# Side-chain swaps in a nanobody modelled against a RelE/StbE family toxin

A lysine on one of the target's helices stood out in the modelled binding site, met by two aspartates and a phenylalanine of the starting nanobody. The target was an addiction module toxin of the RelE/StbE family from Lactobacillales, and the binder was a 114-residue nanobody (VHH). All structures were predicted, and the effect of each swap was inferred from those models rather than measured.

Target sequence: MKIEATTKFLKAAKKLKKKHYNIGKLSDAIQAIVDDDHGKLQGMKHHKLKGIWSGFDEIHIESNWLLIYYIEGDRLKLVLTDTGSHDNLFG

Starting nanobody: QVQLVESGGGLVQAGGSLRLSCAASGSIDNYLFVGWYRQAPGKQRELVAAIDSDDDTYYADSVKGRFTLSRDNAKNTVYLQMNSLKPEDTAVYYCNVLPNLIYWGQGTQVTVSS

Co-folded model of the target and the binder:
């Protein structure tokens, strides 16, 4: 398996670290995806997105902190991570 | 593929110090930071410290003020200085590069006796 991250994901993750978000939780979330740990993913409210986001997955690292990704073959693509309202992403 | 090798573990008395090394062979591209993790028996592996390319650091609350990260770019190595060690710091310590958490090395054992 290979992991790829968008430039947008990387910039957002660095910004969250500078805002003192617990990046250990980000690490735990990515590890749970890599391990396909259904128990941890379910605890993070994993679900597949629909509509124009069909094919993407979402988990909540915290109630206000999401991670969007997808898996294609043997590749994991980390697409977005963000906090706050999600109306713009799911409207 | 980059390889990371952990070293510097050992047996130390409570209150003592150790310095762990994370030596990288090859280039690390498209990463957030190099992190030190630990896993005690029967526990989940947890991130304890991380350093990014701008030398911004992160420390878990359980190690703040006791552990310090540094980097030697000439040696392509990240160091974890562990001071005021406690028995609860006993674990296998690993380093890895976020987000590329697929491959984990053997780690280096740290044992802190009371």
């Amino acid at each position: 398996m290979k992991i790829e991250a968008t430039t947008k994901f990387l910039k957002a993750a660095k910004k969250l670290k500078k805002k003192h978000y617990n990046i250990g939780k980000l690490s735990d979330a990515i590890q749970a995806i890599v391990d396909d740990d259904h128990g941890k993913l379910q605890g993070m409210k994993h679900h597949k997105l629909k509509g124009i986001w069909s094919g993407f997955d979402e988990i909540h690292i915290e109630s206000n902190w999401l991670l969007i990704y997808y898996i294609e073959g043997d590749r994991l693509k980390l697409v977005l991570t963000d906090t706050g309202s999600h109306d713009n992403l799911f409207g | 593929q980059v390889q990371l090798v952990e070293s510097g573990g050992g047996l130390v008395q409570a209150g003592g110090s150790l310095r762990l090394s994370c030596a990288a062979s090859g280039s690390i591209d498209n990463y957030l930071f190099v992190g030190w993790y630990r896993q005690a028996p029967g526990k989940q592996r947890e991130l304890v410290a991380a350093i990014d390319s701008d030398d911004d650091t992160y420390y878990a609350d359980s190690v703040k003020g006791r552990f310090t990260l540094s980097r030697d770019n000439a040696k392509n190595t990240v160091y974890l200085q562990m001071n005021s060690l406690k028995p609860e710091d006993t674990a296998v310590y690993y380093c890895n590069v976020l987000p590329n958490l697929i491959y984990w090395g053997q780690g280096t054992q740290v044992t802190v006796s009371s």

Residues are numbered sequentially along each chain, not by an antibody scheme. In the starting model, the binder's CDR2 faced target Lys17, while CDR1 lay against target Leu10, Ala13, Lys17 and Ile23. CDR3 covered a largely nonpolar surface that included target Ile3, Ile30 and Leu78. Each mutant was made from and compared with the template, the best design up to that point.

## Asn30→Asp + Tyr58→Trp

With Asn30→Asp + Tyr58→Trp, predicted binding was much stronger. In CDR2, Tyr58 had hydrogen-bonded to target Asn22 and packed against it and Ile23. The larger tryptophan kept that packing, reached target Lys17 and hydrogen-bonded to the backbone of target Tyr21. Position 30 in CDR1 made no stable contact before or after, although the binder's Asp54 gained a salt bridge to target Lys14. Broader packing and added negative charge near the target's lysines could both have helped. This mutant became the template.

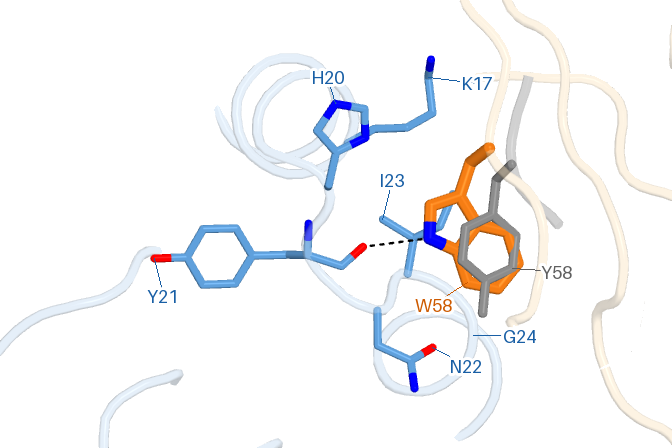
Tyr58→Trp beside target Lys17, Tyr21, Asn22 and Ile23, with the old side chain in gray, the new one in orange and target residues in blue. Throughout, dashed lines are the polar contacts of just the one model drawn; the text follows the consensus of the predictions, so the two can differ.

## Ser53→Asp + Leu98→Ile

Ser53→Asp + Leu98→Ile left predicted binding about the same. In CDR2, Asp53 turned a marginal contact with target Lys14 into a salt bridge, and Asp56 gained one to target Lys17. In CDR3, Leu98 had rested on target Leu26, Ser27 and Ile30, but isoleucine, which branches closer to the backbone, held none of these steadily. The gained charge pairs may have offset the lost packing. Neither swap was kept.

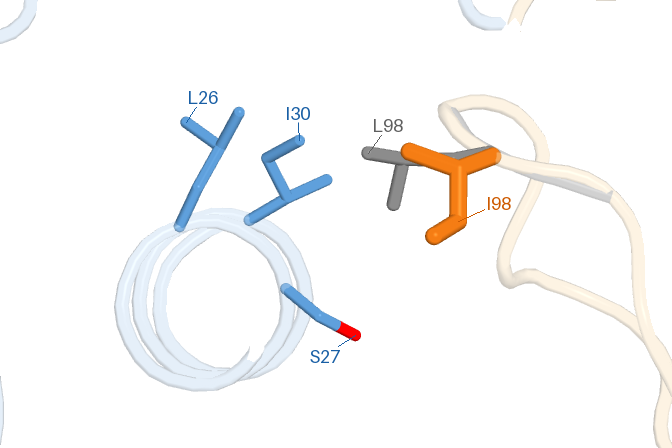
Leu98→Ile next to target Leu26, Ser27 and Ile30.

## Leu32→Val + Trp58→Ser

The Leu32→Val + Trp58→Ser mutant was a better predicted binder. Valine in CDR1 preserved leucine's contacts with target Leu10, Ala13 and Lys14. Serine gave up the tryptophan's packing and hydrogen bond and only grazed target Lys17. Meanwhile, the binder's Asp52 gained a salt bridge to target Lys18, and Asp56 switched from Lys18 to Lys17. The contacts did not clearly explain the gain, though smaller side chains may have let the loops settle better against the helix. Both swaps entered the template.

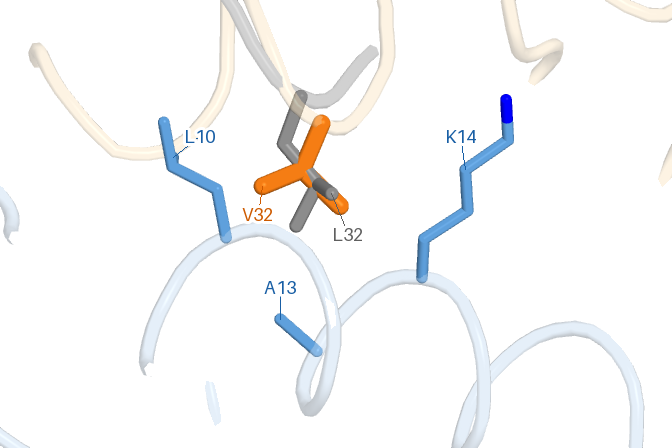
Leu32→Val against target Leu10, Ala13 and Lys14.

## Asp30→Asn + Thr57→Ala + Ser58→Asp

Predicted binding was essentially unchanged by Asp30→Asn + Thr57→Ala + Ser58→Asp. Positions 30 and 57 stayed at the fringe, brushing target Leu10 and Lys17, respectively. Asp58 formed a salt bridge with target Lys17 and a hydrogen bond with target His20, and the binder's Pro99 reached target Phe9. However, the binder's Asp56 moved from Lys17 to Lys18, so Lys17 may simply have traded one acidic partner for another. The template was retained.

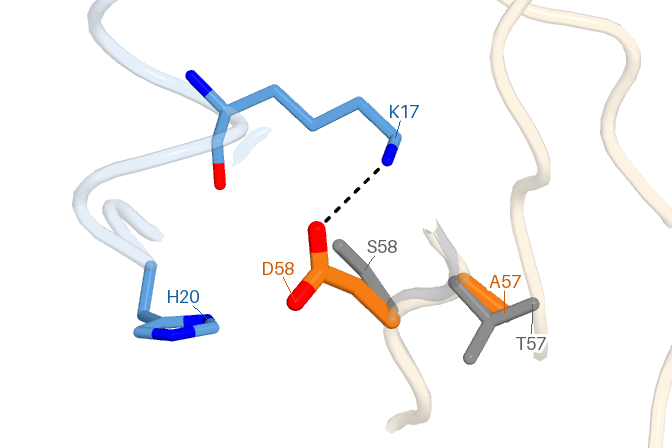
Ser58→Asp and Thr57→Ala near target Lys17 and His20.

## Asp56→Tyr + Pro99→Val

Asp56→Tyr + Pro99→Val gave a far poorer predicted binder, which could not be placed reliably on the target. In the template, Asp56 held target Lys17 through a salt bridge and a backbone hydrogen bond, and Pro99 in CDR3 sat against target Ile3, Leu10 and Leu78. Tyrosine removed the charge, while valine removed a ring that restrains the loop. Either could have been responsible, and both were discarded.

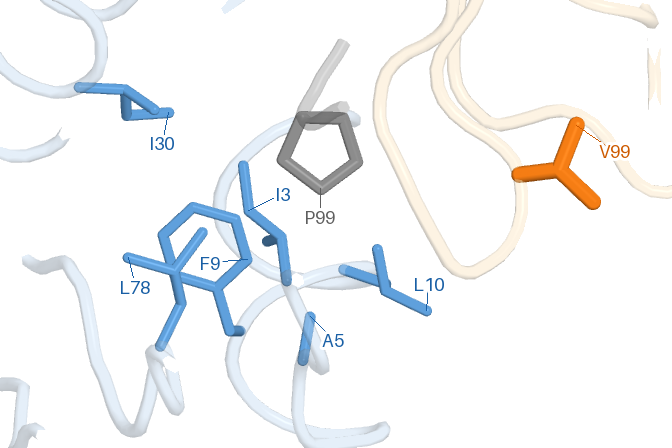
Pro99→Val, laid onto the template's pose, among target Ile3, Phe9, Leu10 and Leu78.

## Val32→Leu + Phe33→Tyr + Leu101→Gly

Predicted binding was much weaker after Val32→Leu + Phe33→Tyr + Leu101→Gly. Leu101 in CDR3 had packed against target Ser27 and Ile30 and made a backbone hydrogen bond to target Gln31, whereas glycine made no lasting contact. Leu32 kept only target Lys14 among valine's partners, and the binder's Asp52 lost its bridge to target Lys18. Tyr33 matched phenylalanine's contacts with target Lys17 and Ile23. Lost nonpolar packing at positions 101 and 32 was thus a plausible cause, and the swaps were dropped.

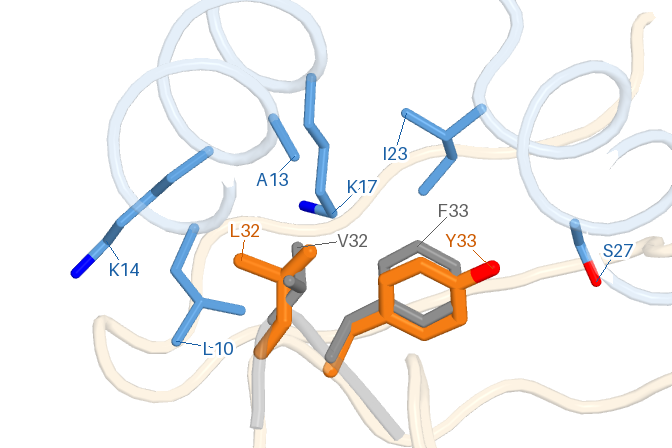
Val32→Leu and Phe33→Tyr facing target Leu10, Ala13, Lys14, Lys17 and Ile23.

## Ser58→Asn + Asn100→Trp + Ile102→Asn

Ser58→Asn + Asn100→Trp + Ile102→Asn produced stronger predicted binding. Reaching farther than serine, Asn58 hydrogen-bonded to target Lys17, including its backbone, and to target His20. In CDR3, Asn100 had scarcely reached target Ile3, but tryptophan spread its flat ring over the strand formed by target Ile3, Glu4 and Ala5. Asn102 kept Ile3 while losing isoleucine's contacts with target Met1, Lys2 and Val34.

Elsewhere, the binder's Asp30 gained a salt bridge to target Lys14, Pro99 shifted from target Ile3 to Phe9, and Leu101 lost its backbone bond to target Gln31. The gains apparently outweighed the losses, although no single swap could be credited. All three were carried into the template.

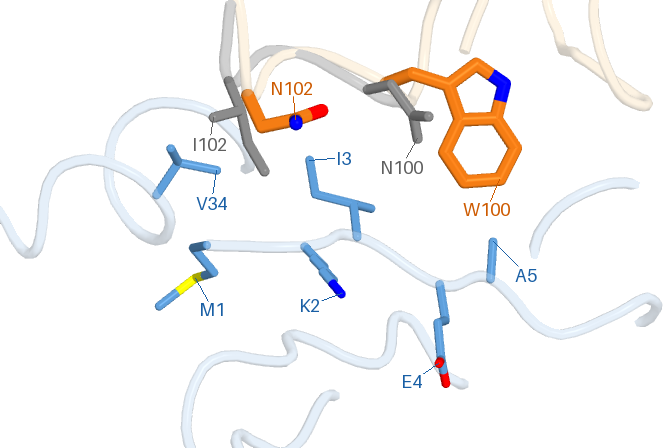
Ile102→Asn and Asn100→Trp beside target Met1 through Ala5 and Val34.

## Asp30→Ile + Asp52→Tyr + Asp56→Trp

The Asp30→Ile + Asp52→Tyr + Asp56→Trp mutant was a much poorer predicted binder, with no dependable binding orientation. Asp30 had paired with target Lys14, Asp52 in CDR2 with target Lys17 and Lys18, and Asp56 had made a backbone hydrogen bond to Lys17. Replacing these acids with bulkier, uncharged residues probably spoiled the match to the positively charged helix. The template stood.

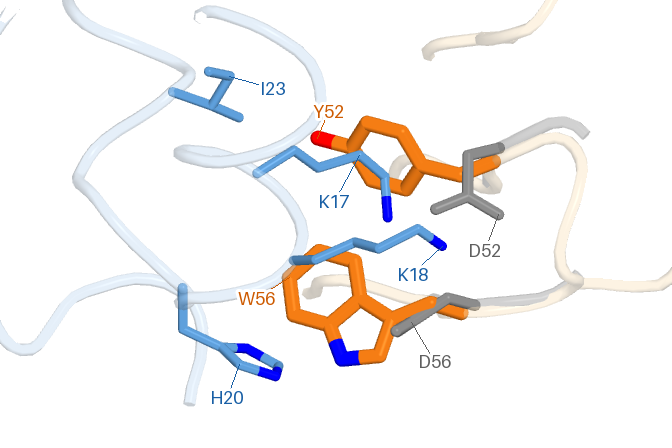
Asp52→Tyr and Asp56→Trp, overlaid on the template's pose, near target Lys17, Lys18 and His20.

## Asp56→Trp + Thr57→Asp

Asp56→Trp + Thr57→Asp made predicted binding far weaker and left the binder's position uncertain. Thr57 had only skimmed target Lys17 and His20, whereas Asp56 had a backbone hydrogen bond to Lys17. Net charge was unchanged, which suggested that the position of the acid, or the room available for a large ring, mattered more than total charge. Neither swap was adopted.

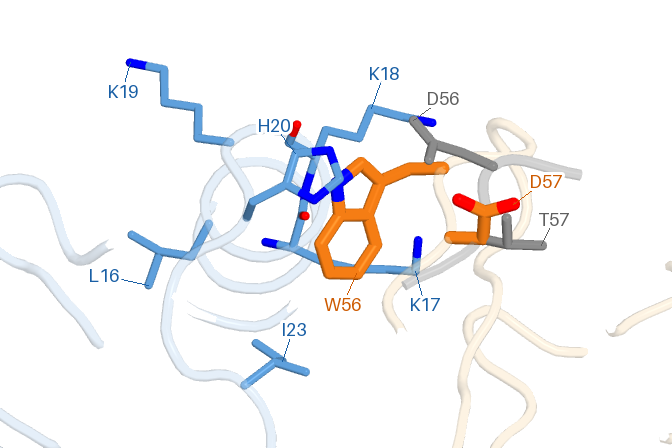
Asp56→Trp and Thr57→Asp, superimposed on the template's pose, beside target Leu16 through His20.

## Tyr31→Ser + Phe33→Ile + Leu98→Tyr

With Tyr31→Ser + Phe33→Ile + Leu98→Tyr, predicted binding was much weaker. The binder shifted: Ile33 met target Lys14 in place of Lys17 and Ile23, and Tyr98 met target Ile23 in place of Leu26, Ser27 and Ile30. Position 31 remained peripheral, while Asp30 lost target Leu10 and Lys14, and Val32 lost target Ala13. Reshaping two central hydrophobic side chains probably disturbed the fit, and the mutant was set aside.

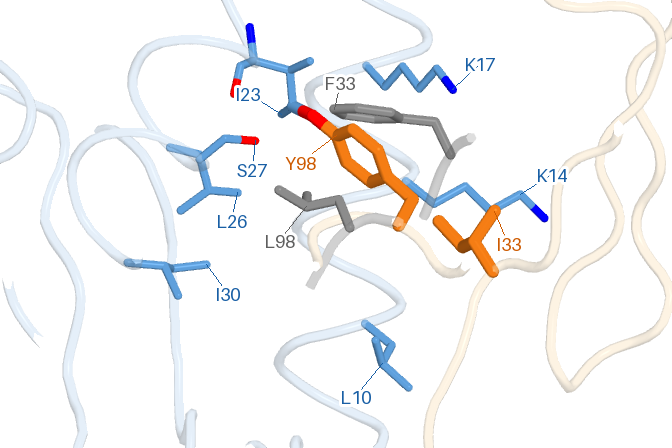
Leu98→Tyr and Phe33→Ile with target Lys14, Lys17, Ile23, Leu26, Ser27 and Ile30.

## Asp52→Glu + Leu101→Arg

A far poorer predicted binder resulted from Asp52→Glu + Leu101→Arg, and no trustworthy complex emerged. Glutamate kept the charge that had paired with target Lys17 and Lys18 but placed it one carbon farther out. Arginine put a long, charged side chain where leucine had lain against target Ser27 and Ile30. Either mismatch could have accounted for the result, and the template was unchanged.

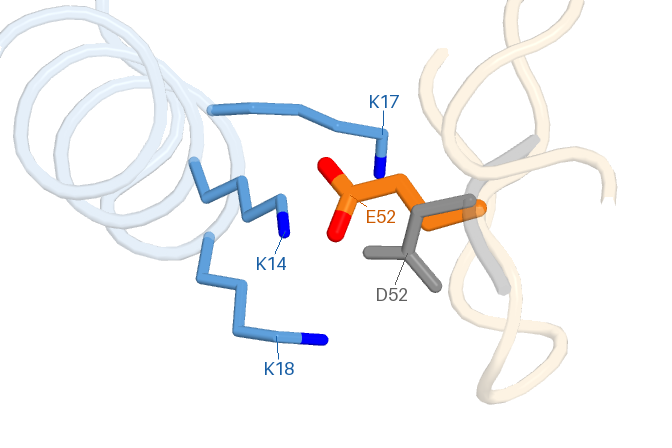
Asp52→Glu, placed on the template's pose, near target Lys14, Lys17 and Lys18.

## Asp52→Gln + Asn102→Leu

Predicted binding was far weaker for Asp52→Gln + Asn102→Leu, whose placement on the target was unresolved. Neutral glutamine could not reproduce the salt bridges to target Lys17 and Lys18. Leucine replaced an asparagine lying against target Ile3, at a position that had earlier accommodated isoleucine. The loss of Asp52 was therefore the likelier cause. Both swaps were rejected.

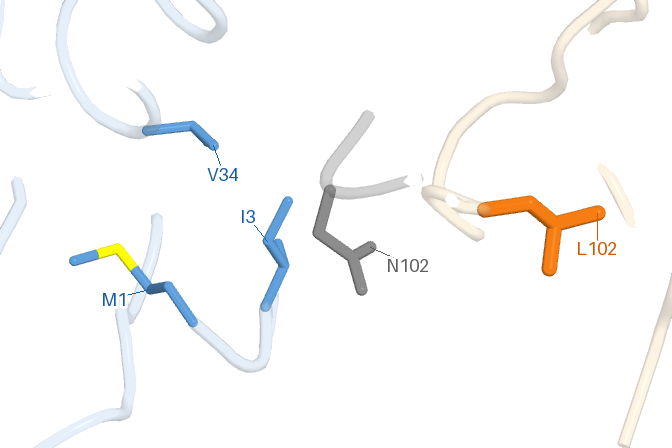
Asn102→Leu, laid onto the template's pose, beside target Met1, Ile3 and Val34.

## Val32→Glu + Tyr59→Ile

Val32→Glu + Tyr59→Ile yielded a much poorer predicted binder. Valine had fitted against target Ala13 and Lys14, whereas glutamate contacted target Leu10 and formed no salt bridge. Position 59 in CDR2 had no stable target contact in either form. The binder's Ser53 and Asp54 picked up target Lys14 and Phe33 reached Ala13, but Asp30 lost target Leu10 and Lys14, and Leu98 lost target Ile30. A charge was probably ill-suited to this nonpolar patch of the helix. The swaps were not kept.

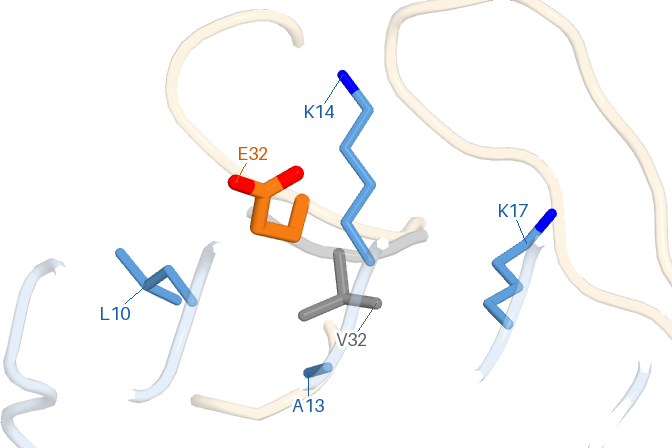
Val32→Glu facing target Leu10, Ala13, Lys14 and Lys17.

## Tyr59→Ser + Leu101→Pro

Tyr59→Ser + Leu101→Pro led to much weaker predicted binding. Position 59 again made no steady contact. Pro101 kept target Ile30 but exchanged Ser27 for Ile3 and Gln31, and the binder moved. In CDR1, Tyr31 gained target Leu10 and Lys11, Asp30 lost Leu10 and traded its Lys14 salt bridge for a backbone hydrogen bond, and Val32 lost target Ala13. Proline may have reshaped CDR3, although an indirect effect of losing Tyr59 could not be excluded. The template was retained.

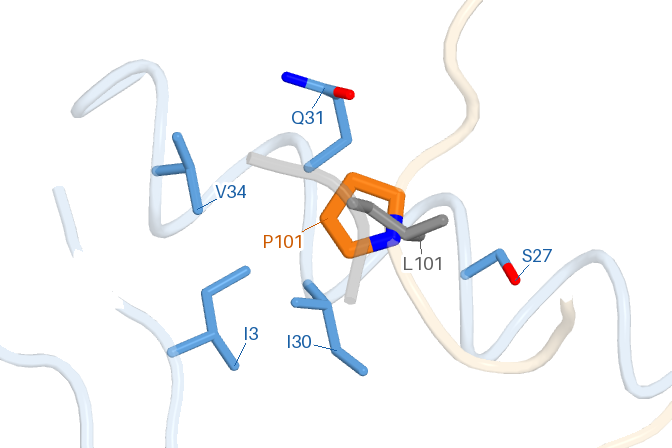
Leu101→Pro among target Ile3, Ser27, Ile30, Gln31 and Val34.

## Tyr31→Glu + Leu98→Pro

The Tyr31→Glu + Leu98→Pro mutant was a far poorer predicted binder and lacked a well-defined placement. Tyr31 had made only glancing contact with target Lys14, whereas Leu98 had covered target Leu26, Ser27 and Ile30. Isoleucine at 98 had lost that packing with no net penalty alongside Asp53, so proline's backbone constraint, or the change at 31, may have mattered more than the missing contacts. Neither swap was carried forward.

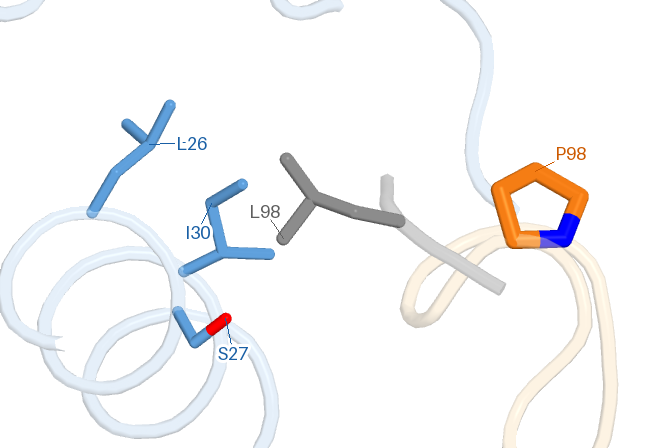
Leu98→Pro, overlaid on the template's pose, next to target Leu26, Ser27 and Ile30.

## Tyr31→Phe + Asp52→His

For Tyr31→Phe + Asp52→His, predicted binding was far weaker, and the complex could not be modelled with confidence. Phenylalanine removed only a hydroxyl from a residue at the edge of the interface. Histidine put a bulkier, mostly neutral ring where aspartate had bridged target Lys17 and Lys18, making it the more probable cause. The template stood.

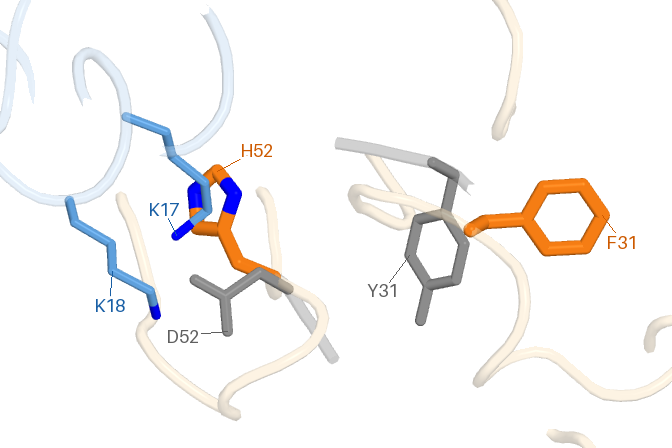
Asp52→His and Tyr31→Phe, superimposed on the template's pose, with target Lys17 and Lys18.

## The best design and what the target favors

The best design carried Asn30→Asp + Leu32→Val + Tyr58→Asn + Asn100→Trp + Ile102→Asn. It was a far better predicted binder than the starting nanobody, and its interface was modelled with confidence.

Final nanobody: QVQLVESGGGLVQAGGSLRLSCAASGSIDDYVFVGWYRQAPGKQRELVAAIDSDDDTNYADSVKGRFTLSRDNAKNTVYLQMNSLKPEDTAVYYCNVLPWLNYWGQGTQVTVSS

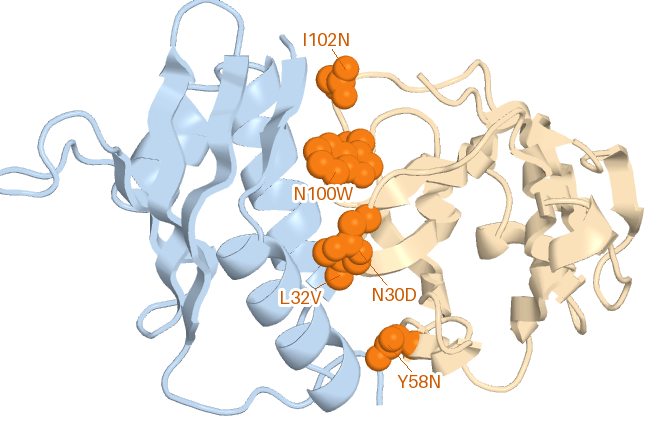
The final complex, with the target in pale blue, the binder in pale orange and side chains that differ from the start as orange spheres.

The predictions favored short acidic side chains facing the target's lysines: binder Asp30 at Lys14, Asp52 at Lys17 and Lys18, Asp54 at Lys18, and Asp56 beside Lys17. Every mutant that replaced Asp52 or Asp56 was a much poorer predicted binder, although each also carried another swap. Position 58 accepted varied side chains, with asparagine supplying hydrogen bonds to target Lys17 and His20 in the best design. Extra acids at 53 or 58 came with no net gain.

Beside this charged region, the models favored closely fitted nonpolar residues. Binder Val32 lay against target Ala13 and Lys14, and Phe33 against Lys17 and Ile23. Binder Leu98 and Leu101 covered target Ser27 and Ile30, Pro99 met Phe9, Leu10 and Leu78, and Trp100 covered the strand from Ile3 to Ala5. The binder's framework residues Tyr37, Gln44, Leu47 and Trp104 added contacts but were never varied.

Because swaps were always made in combination, the features to avoid remained inferences. The predictions disfavored longer or uncharged replacements for Asp52, large rings at 56, charge at 32 or 101, glycine at 101, proline at 98 or 101, and major changes of shape at 33 and 98.